Q: The target is a MoaD/ThiS family protein from Heimdallarchaeum, or possibly one domain of it: MNIKEYAALQILFHPSIPISQKKMEKRVKKGLTIGQALIETLKENEEAFNYLVKNEKIRPGFLILNNKIELKTTGKLESKIEGDLTIRIIPISHGG

The starting nanobody, numbered sequentially along its chain, is: EVQLVESGGGLVQAGGSLRLSCVASGIGVEDLFIAWYRQPPGNERDWVATILGKYILYADSVKGRFTVSRDNAKNTLYLQMNSLEPEDTATYYCWDDFSDIWGQGTLVTVSS

Here is the predicted structure of the unmutated complex.
Amino acid sequence: MNIKEYAALQILFHPSIPISQKKMEKRVKKGLTIGQALIETLKENEEAFNYLVKNEKIRPGFLILNNKIELKTTGKLESKIEGDLTIRIIPISHGG
Amino acid sequence: EVQLVESGGGLVQAGGSLRLSCVASGIGVEDLFIAWYRQPPGNERDWVATILGKYILYADSVKGRFTVSRDNAKNTLYLQMNSLEPEDTATYYCWDDFSDIWGQGTLVTVSS
Repeated sequence: MNIKEYAALQILFHPSIPISQKKMEKRVKKGLTIGQALIETLKENEEAFNYLVKNEKIRPGFLILNNKIELKTTGKLESKIEGDLTIRIIPISHGG
Repeated sequence: EVQLVESGGGLVQAGGSLRLSCVASGIGVEDLFIAWYRQPPGNERDWVATILGKYILYADSVKGRFTVSRDNAKNTLYLQMNSLEPEDTATYYCWDDFSDIWGQGTLVTVSS
């Protein structure tokens, strides 16, 4: 088995998101885009998928952060996964 | 390293107000992903509010009564708590999500 073909993707949901599980983790194949890996991982939790995803994309109204970088507005969702990463999903409400 | 210190807790009657402070060091407050949490006696920590850049989020239980603000010159975040109720009694913590650093907490007691 070539364990180096995969990376750990952790998703942390902001507490204001009404999803029972506040984090998810999945090993994803390197070479997927971050956006592709997010959607594949979210599909494993029907509650999260229905709340966050439409038409194979994260719905408007959420920030998607890798560390301090917002991935939607910087175009980084199209970047390839090359190592382990932690993605934070935060709803935008009042003032944003 | 990031350090957070809360202050401003105390005893207040129902209907009253308090302002909590969270003084940060090691990073500018304008760059923080800070949340306020509270831990009622004998219970787990509950999320209260979040500030991330220009975005401010509140738990439904405090919306309209609590306000988060920041003073960049003092590197301080504030939690203004109005119309306090006995169920607001808790130890209040600030937390930086990016560094996973918690303050020591400040106790708020709301008497009826």

A: All structures and outcomes here are computed by prediction, not measured in an assay.

Q: What does the first step, Ile27→Leu, Asp31→Glu and Phe98→Ala in the binder, do?

A: It scores far below the start, which remains the incumbent, the best design so far. No reliable pose emerges. The two CDR1 residues only graze target Lys68, whereas Phe98 in CDR3 rests against target Leu65, Asn67, Lys68 and Arg88. Losing that ring is the likeliest cost, since alanine covers little surface.

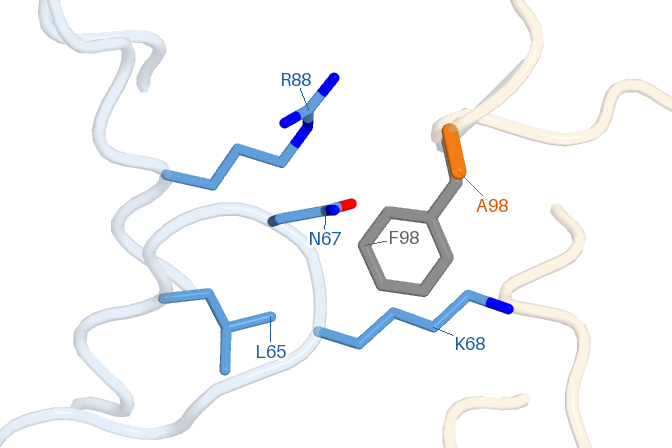
Phe98→Ala is overlaid on the earlier pose, with the old side chain gray, the new one orange and target Leu65, Asn67, Lys68 and Arg88 blue. Only one of the repeated predictions is pictured each time, with dashes for its possible hydrogen bonds; the description keeps to bonds found in a majority of the models.

Q: What about Phe33→Leu with Leu57→Ile?

A: The pair is expected to enhance affinity and becomes the incumbent. In CDR1, Leu33 keeps target Ile90 but gives up the phenylalanine's contacts with His14 and Arg88. In CDR2, Ile57 meets target His14 and Pro91 just as leucine does. The hydrophobic shapes may fit better, but the contacts don't explain the gain.

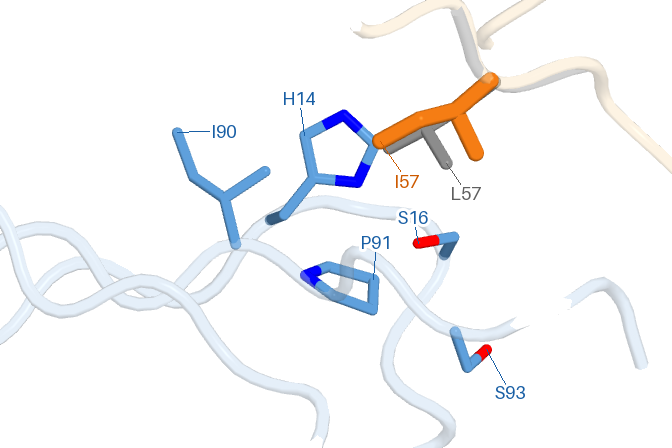
Leu57→Ile appears with target His14, Ile90 and Pro91.

Q: And Leu33→Met with Phe98→Gly?

A: This scores far below the incumbent, with no dependable pose. Methionine could plausibly take over leucine's packing on target Ile90, but glycine has no side chain to replace Phe98, making it the stronger suspect.

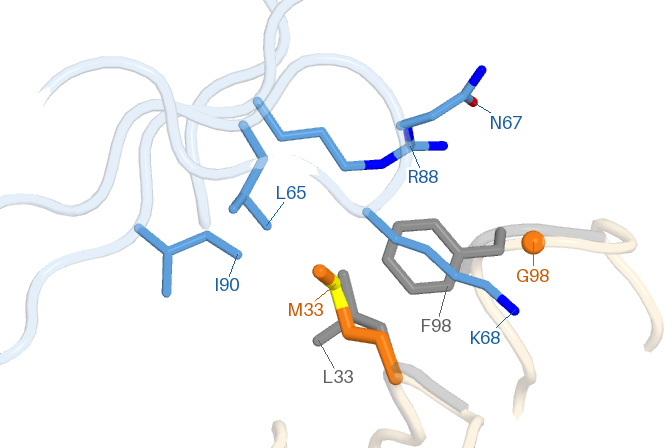
Leu33→Met and Phe98→Gly are overlaid on the earlier pose near target Lys68, Arg88 and Ile90.

Q: How do Ile34→Leu, Gly53→Arg and Ile56→Leu fare?

A: They score above the incumbent, and all are carried forward. Positions 34 and 56 make no lasting target contact before or after. Arg53 in CDR2 adds a hydrogen bond to the backbone of target Lys68, where glycine makes none. That long donor side chain may explain the gain, though it isn't tested alone.

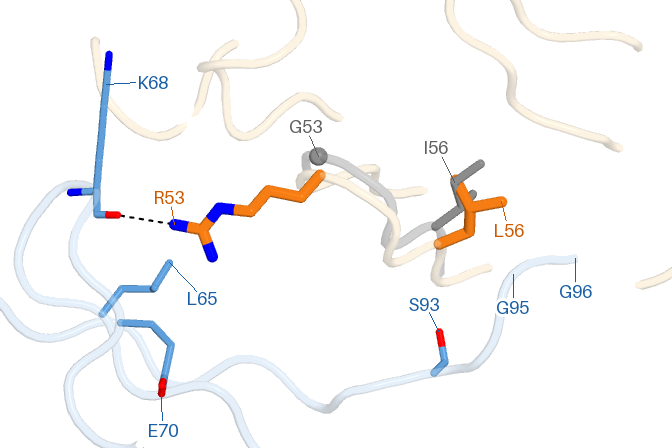
Gly53→Arg and Ile56→Leu are shown with target Lys68, Glu70 and Ser93.

Q: What follows from Leu33→Phe, Leu52→Phe and Leu56→Gly?

A: A large drop in predicted affinity, so the incumbent stays. Phe33 adds target Arg88 to its Ile90 contact, and Phe52 presses on target Leu63 and Leu65, which leucine only brushes. Gly56 skims target Ser93, and binder Asp31 gains a backbone hydrogen bond to target Lys68. Added contacts don't account for a loss; crowding or a looser CDR2 might.

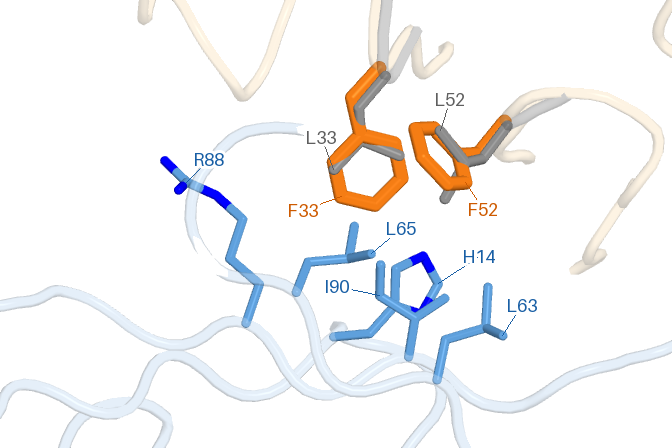
Leu33→Phe and Leu52→Phe appear beside target Leu63, Leu65, Arg88 and Ile90.

Q: Take Leu33→Ser, Arg53→Lys and Leu56→Ala.

A: The variant falls far below the incumbent and cannot be placed with confidence. Small, polar serine is a poor substitute for leucine against target Ile90, and lysine may not reproduce arginine's bond to the target's Lys68 backbone. Either could matter.

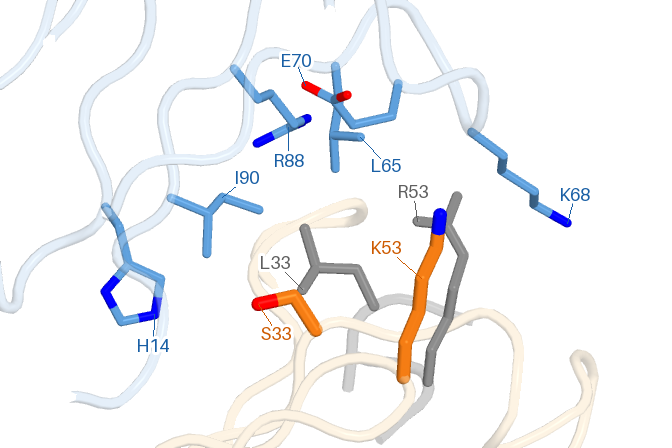
Leu33→Ser and Arg53→Lys are drawn with target Lys68, Glu70 and Ile90.

Q: What about Ile57→Asn with Tyr58→Thr?

A: These are expected to reduce affinity sharply, and the pose is uncertain. Asparagine puts a polar amide where isoleucine lies against target His14 and Pro91. Tyr58 has no stable target contact, though it might support the binder's fold.

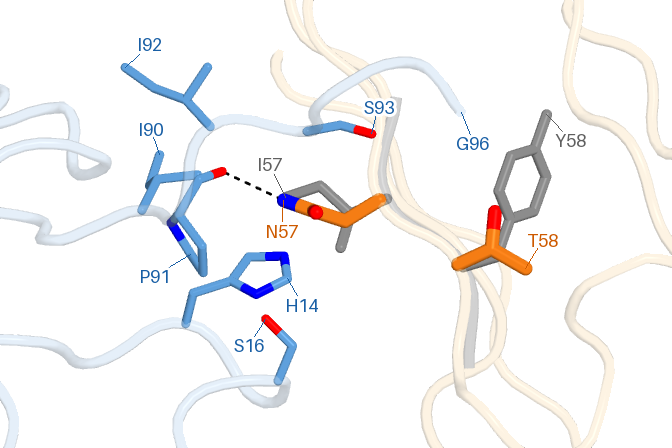
Ile57→Asn and Tyr58→Thr are shown near target His14, Pro91 and Ser93.

Q: And Tyr58→Ser with Asp97→Leu?

A: It also scores far below the incumbent, without a trustworthy pose. Asp97 in CDR3 holds target Arg88 through a salt bridge, a backbone hydrogen bond and packing. Leucine cannot pair with that positive charge, a likely cost, although Tyr58 is lost too.

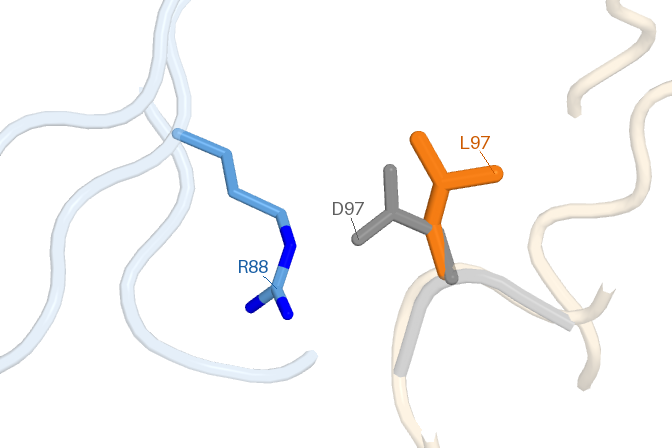
Asp97→Leu is overlaid on the earlier pose beside target Arg88.

Q: How does Asp31→His with Tyr55→Gln compare?

A: It scores about level, and the incumbent stays. His31 turns a glancing contact with target Lys68 into a backbone hydrogen bond. In CDR2, Gln55 loses tyrosine's packing on target Leu63, keeps Ile92 and bonds to the Ser93 backbone. The polar gains may offset the lost hydrophobic contact.

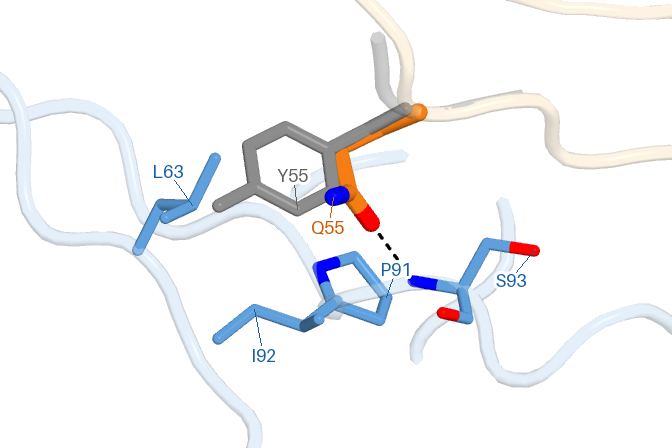
Tyr55→Gln appears with target Leu63, Ile92 and Ser93.

Q: What do Thr50→Tyr and Asp97→Val do?

A: They put the design far below the incumbent, with no convincing pose. Thr50 in CDR2 both touches and hydrogen-bonds to target His14, where a tyrosine may be too bulky. Valine also removes the charge facing target Arg88, so two polar anchors change together.

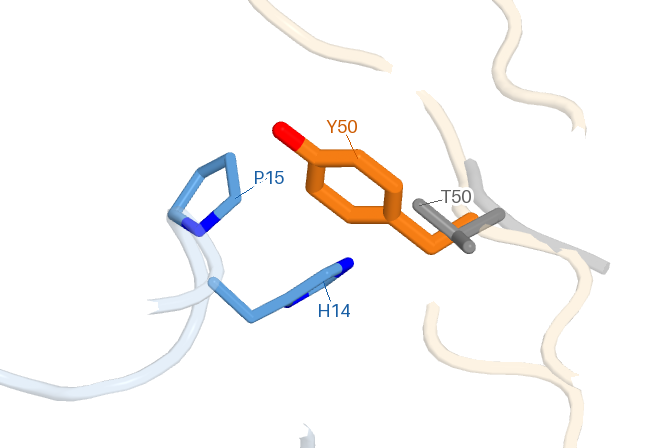
Thr50→Tyr is overlaid on the earlier pose near target His14 and Pro15.

Q: What about Asp31→Glu with Leu33→Met?

A: This pair scores above the incumbent and replaces it. Glu31 still only grazes target Lys68, Met33 still rests on target Ile90, and binder Phe98 loses its contact with target Asn67. Flexible methionine may settle better, but the contacts reveal no clear cause. Both mutations appear in earlier losing steps, which strengthens the suspicion on the Phe98 replacements there.

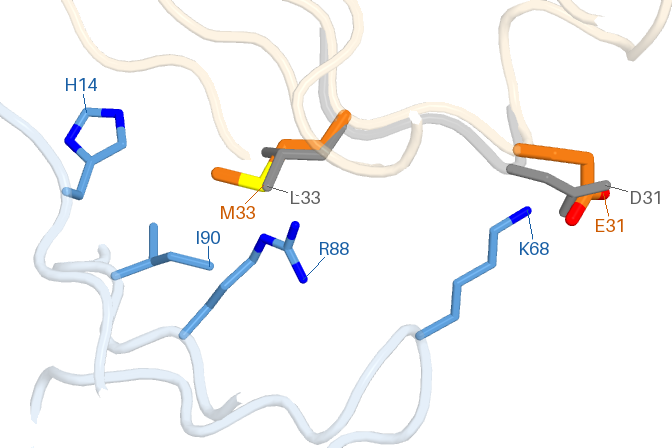
Asp31→Glu and Leu33→Met are shown with target Lys68 and Ile90.

Q: And Tyr55→Leu, Ile57→Phe and Phe98→Tyr?

A: Predicted affinity falls steeply, so none is kept. Leu55 only brushes target Leu63 and Pro91, where tyrosine packs against Leu63 and Ile92. Phe57 adds target Ile90 to His14 and Pro91. Tyr98 keeps target Lys68 but trades Leu65 and Arg88 for Asn67. Weaker packing at 55 and 98 may outweigh the addition.

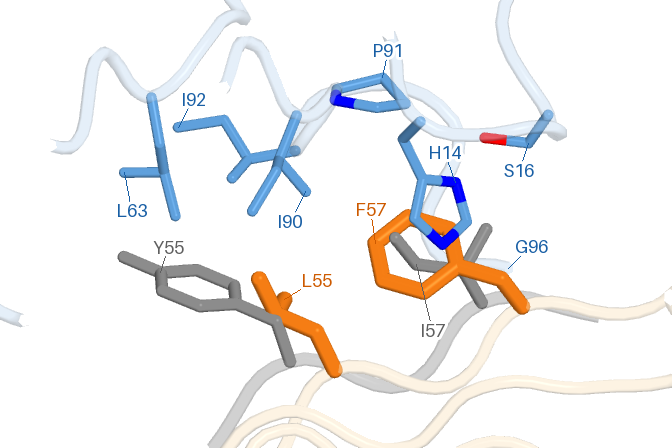
Tyr55→Leu and Ile57→Phe appear among target His14, Leu63, Ile90, Pro91 and Ile92.

Q: How about Ile57→Gln with Phe98→Asn?

A: The result is far below the incumbent, and its pose is unresolved. Polar amides replace two hydrophobic side chains, one facing target His14 and Pro91, the other target Leu65, Lys68 and Arg88. Both patches probably lose nonpolar cover.

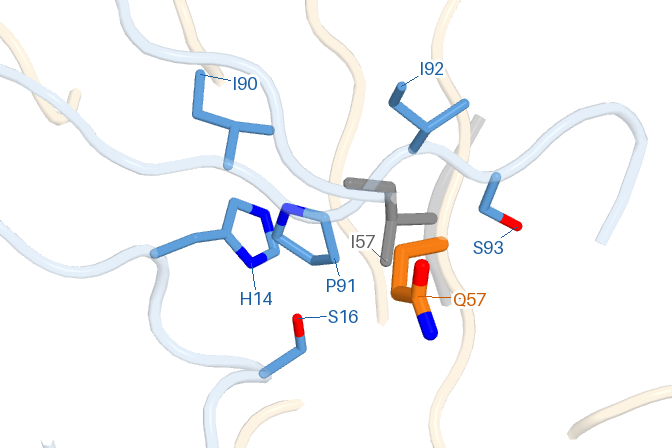
Ile57→Gln is drawn with target His14, Ile90 and Pro91.

Q: What comes of Glu31→Arg, Tyr55→Phe and Phe98→Tyr?

A: Together they are expected to reduce affinity greatly. Arg31 gains a backbone hydrogen bond to target Lys68, though it brings like charges close. Phe55 preserves the packing on target Leu63 and Ile92. Tyr98 keeps target Lys68 and Arg88 but again loses Leu65, suggesting that its hydroxyl suits this hydrophobic spot poorly.

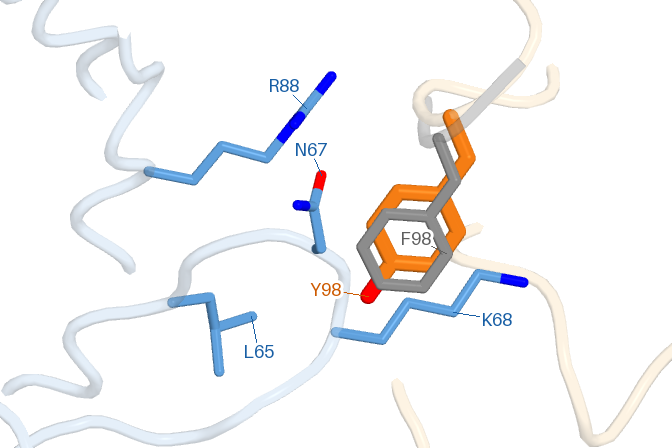
Phe98→Tyr is shown with target Leu65, Asn67, Lys68 and Arg88.

Q: And Glu31→Asp with Ile57→Asn?

A: This scores far below the incumbent, despite new hydrogen bonds. Asp31 makes a backbone bond to target Lys68. Asn57 keeps target His14 but swaps packing on Pro91 for a bond to its backbone. Binder Leu56 also bonds backbone to backbone with target Ser93 and touches Gly95. Since earlier incumbents carry Asp31, losing the hydrophobic Ile57 seems the likelier cause.

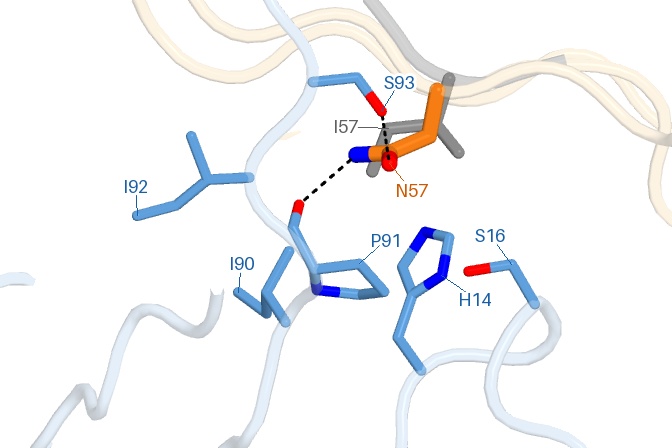
Ile57→Asn appears beside target His14, Pro91 and Ser93.

Q: What about Tyr55→Ile with Ile57→Lys?

A: It scores below the incumbent, a plain rather than drastic loss. Ile55 only skims target Leu63, Pro91 and Ile92, lacking tyrosine's reach. Lys57 keeps target His14 and Pro91 and adds a bond to the Pro91 backbone. Its long hydrocarbon stem may partly stand in for isoleucine.

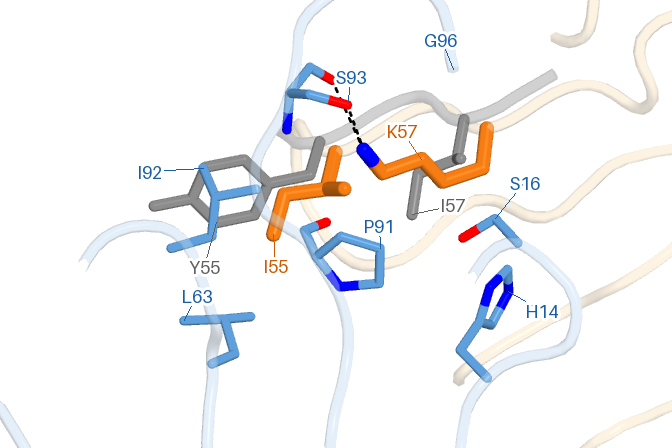
Tyr55→Ile and Ile57→Lys are drawn with target His14, Leu63, Pro91 and Ile92.

Q: How do Leu52→Met and Phe98→Leu fare?

A: A large reduction in affinity is predicted. Met52 turns a light touch on target Leu65 into packing, but Leu98 retains only target Lys68, losing Leu65 and Arg88. Binder Asp97 also loses its backbone bond to target Arg88. Hydrophobicity alone seems insufficient at 98, where the flat ring may steady its neighbor.

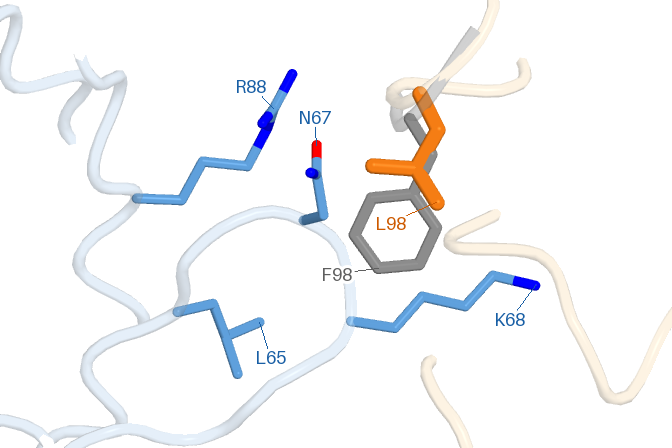
Phe98→Leu is shown with target Leu65, Lys68 and Arg88.

Q: And Glu31→Leu, Thr50→Asp and Phe98→Lys?

A: They score far below the incumbent and yield no reliable pose. Leu31 alters only a marginal contact with target Lys68, but Asp50 may disturb threonine's fit against target His14. Lys98 would place a positive charge beside target Lys68 and Arg88, where repulsion is plausible.

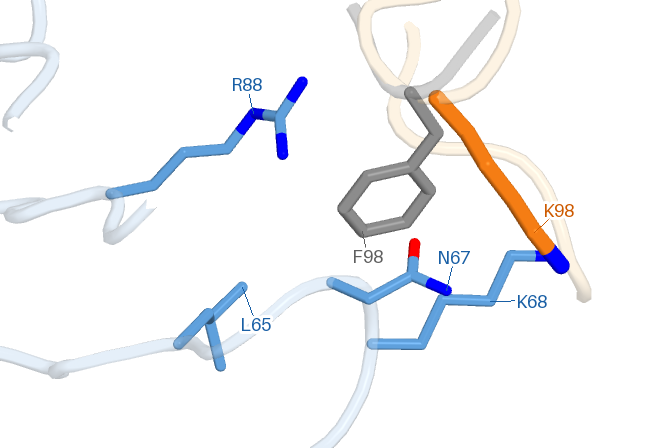
Phe98→Lys is overlaid on the earlier pose near target Leu65, Lys68 and Arg88.

Q: Which design is best overall?

A: The incumbent from step eleven, which scores far above the start and has a confidently predicted interface. It carries Asp31→Glu, Phe33→Met, Ile34→Leu, Gly53→Arg, Ile56→Leu and Leu57→Ile: EVQLVESGGGLVQAGGSLRLSCVASGIGVEELMLAWYRQPPGNERDWVATILRKYLIYADSVKGRFTVSRDNAKNTLYLQMNSLEPEDTATYYCWDDFSDIWGQGTLVTVSS

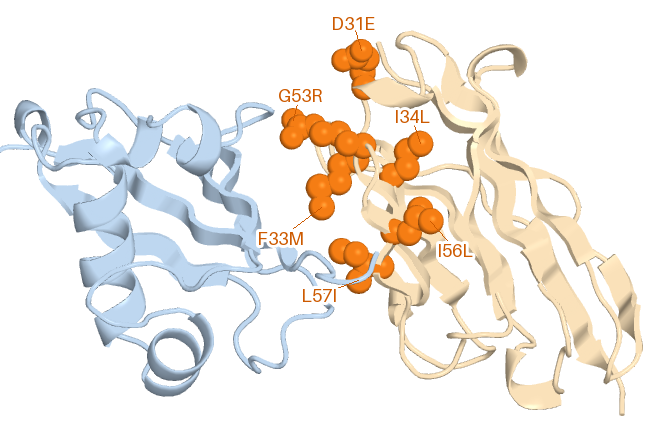
The final complex has the target pale blue, the binder pale orange and the side chains that differ from the start as orange spheres.

Q: What does this target want from a binder?

A: The predictions favor phenylalanine at binder position 98, against target Leu65, Lys68 and Arg88, and aspartate at 97 to pair with Arg88. Every variant replacing either scores far lower, though always alongside other mutations.

They also favor a flexible hydrophobic residue such as Met33 on target Ile90, Ile57 on target His14 and Pro91, and Arg53 reaching the target's Lys68 backbone. Small, polar Thr50 bonds to target His14, while framework Trp47, never varied, covers target His14, Pro15 and Ser16. Tyr55 suits target Leu63 and Ile92, although a variant pairing Gln55 with His31 scores about the same.

The predictions argue against losing the charge at 97, shrinking the ring at 98 or making it polar, and placing amides at 57 or branched aliphatic residues at 55. Extra hydrogen bonds or bulk do not reliably make up for disturbing the existing hydrophobic fit.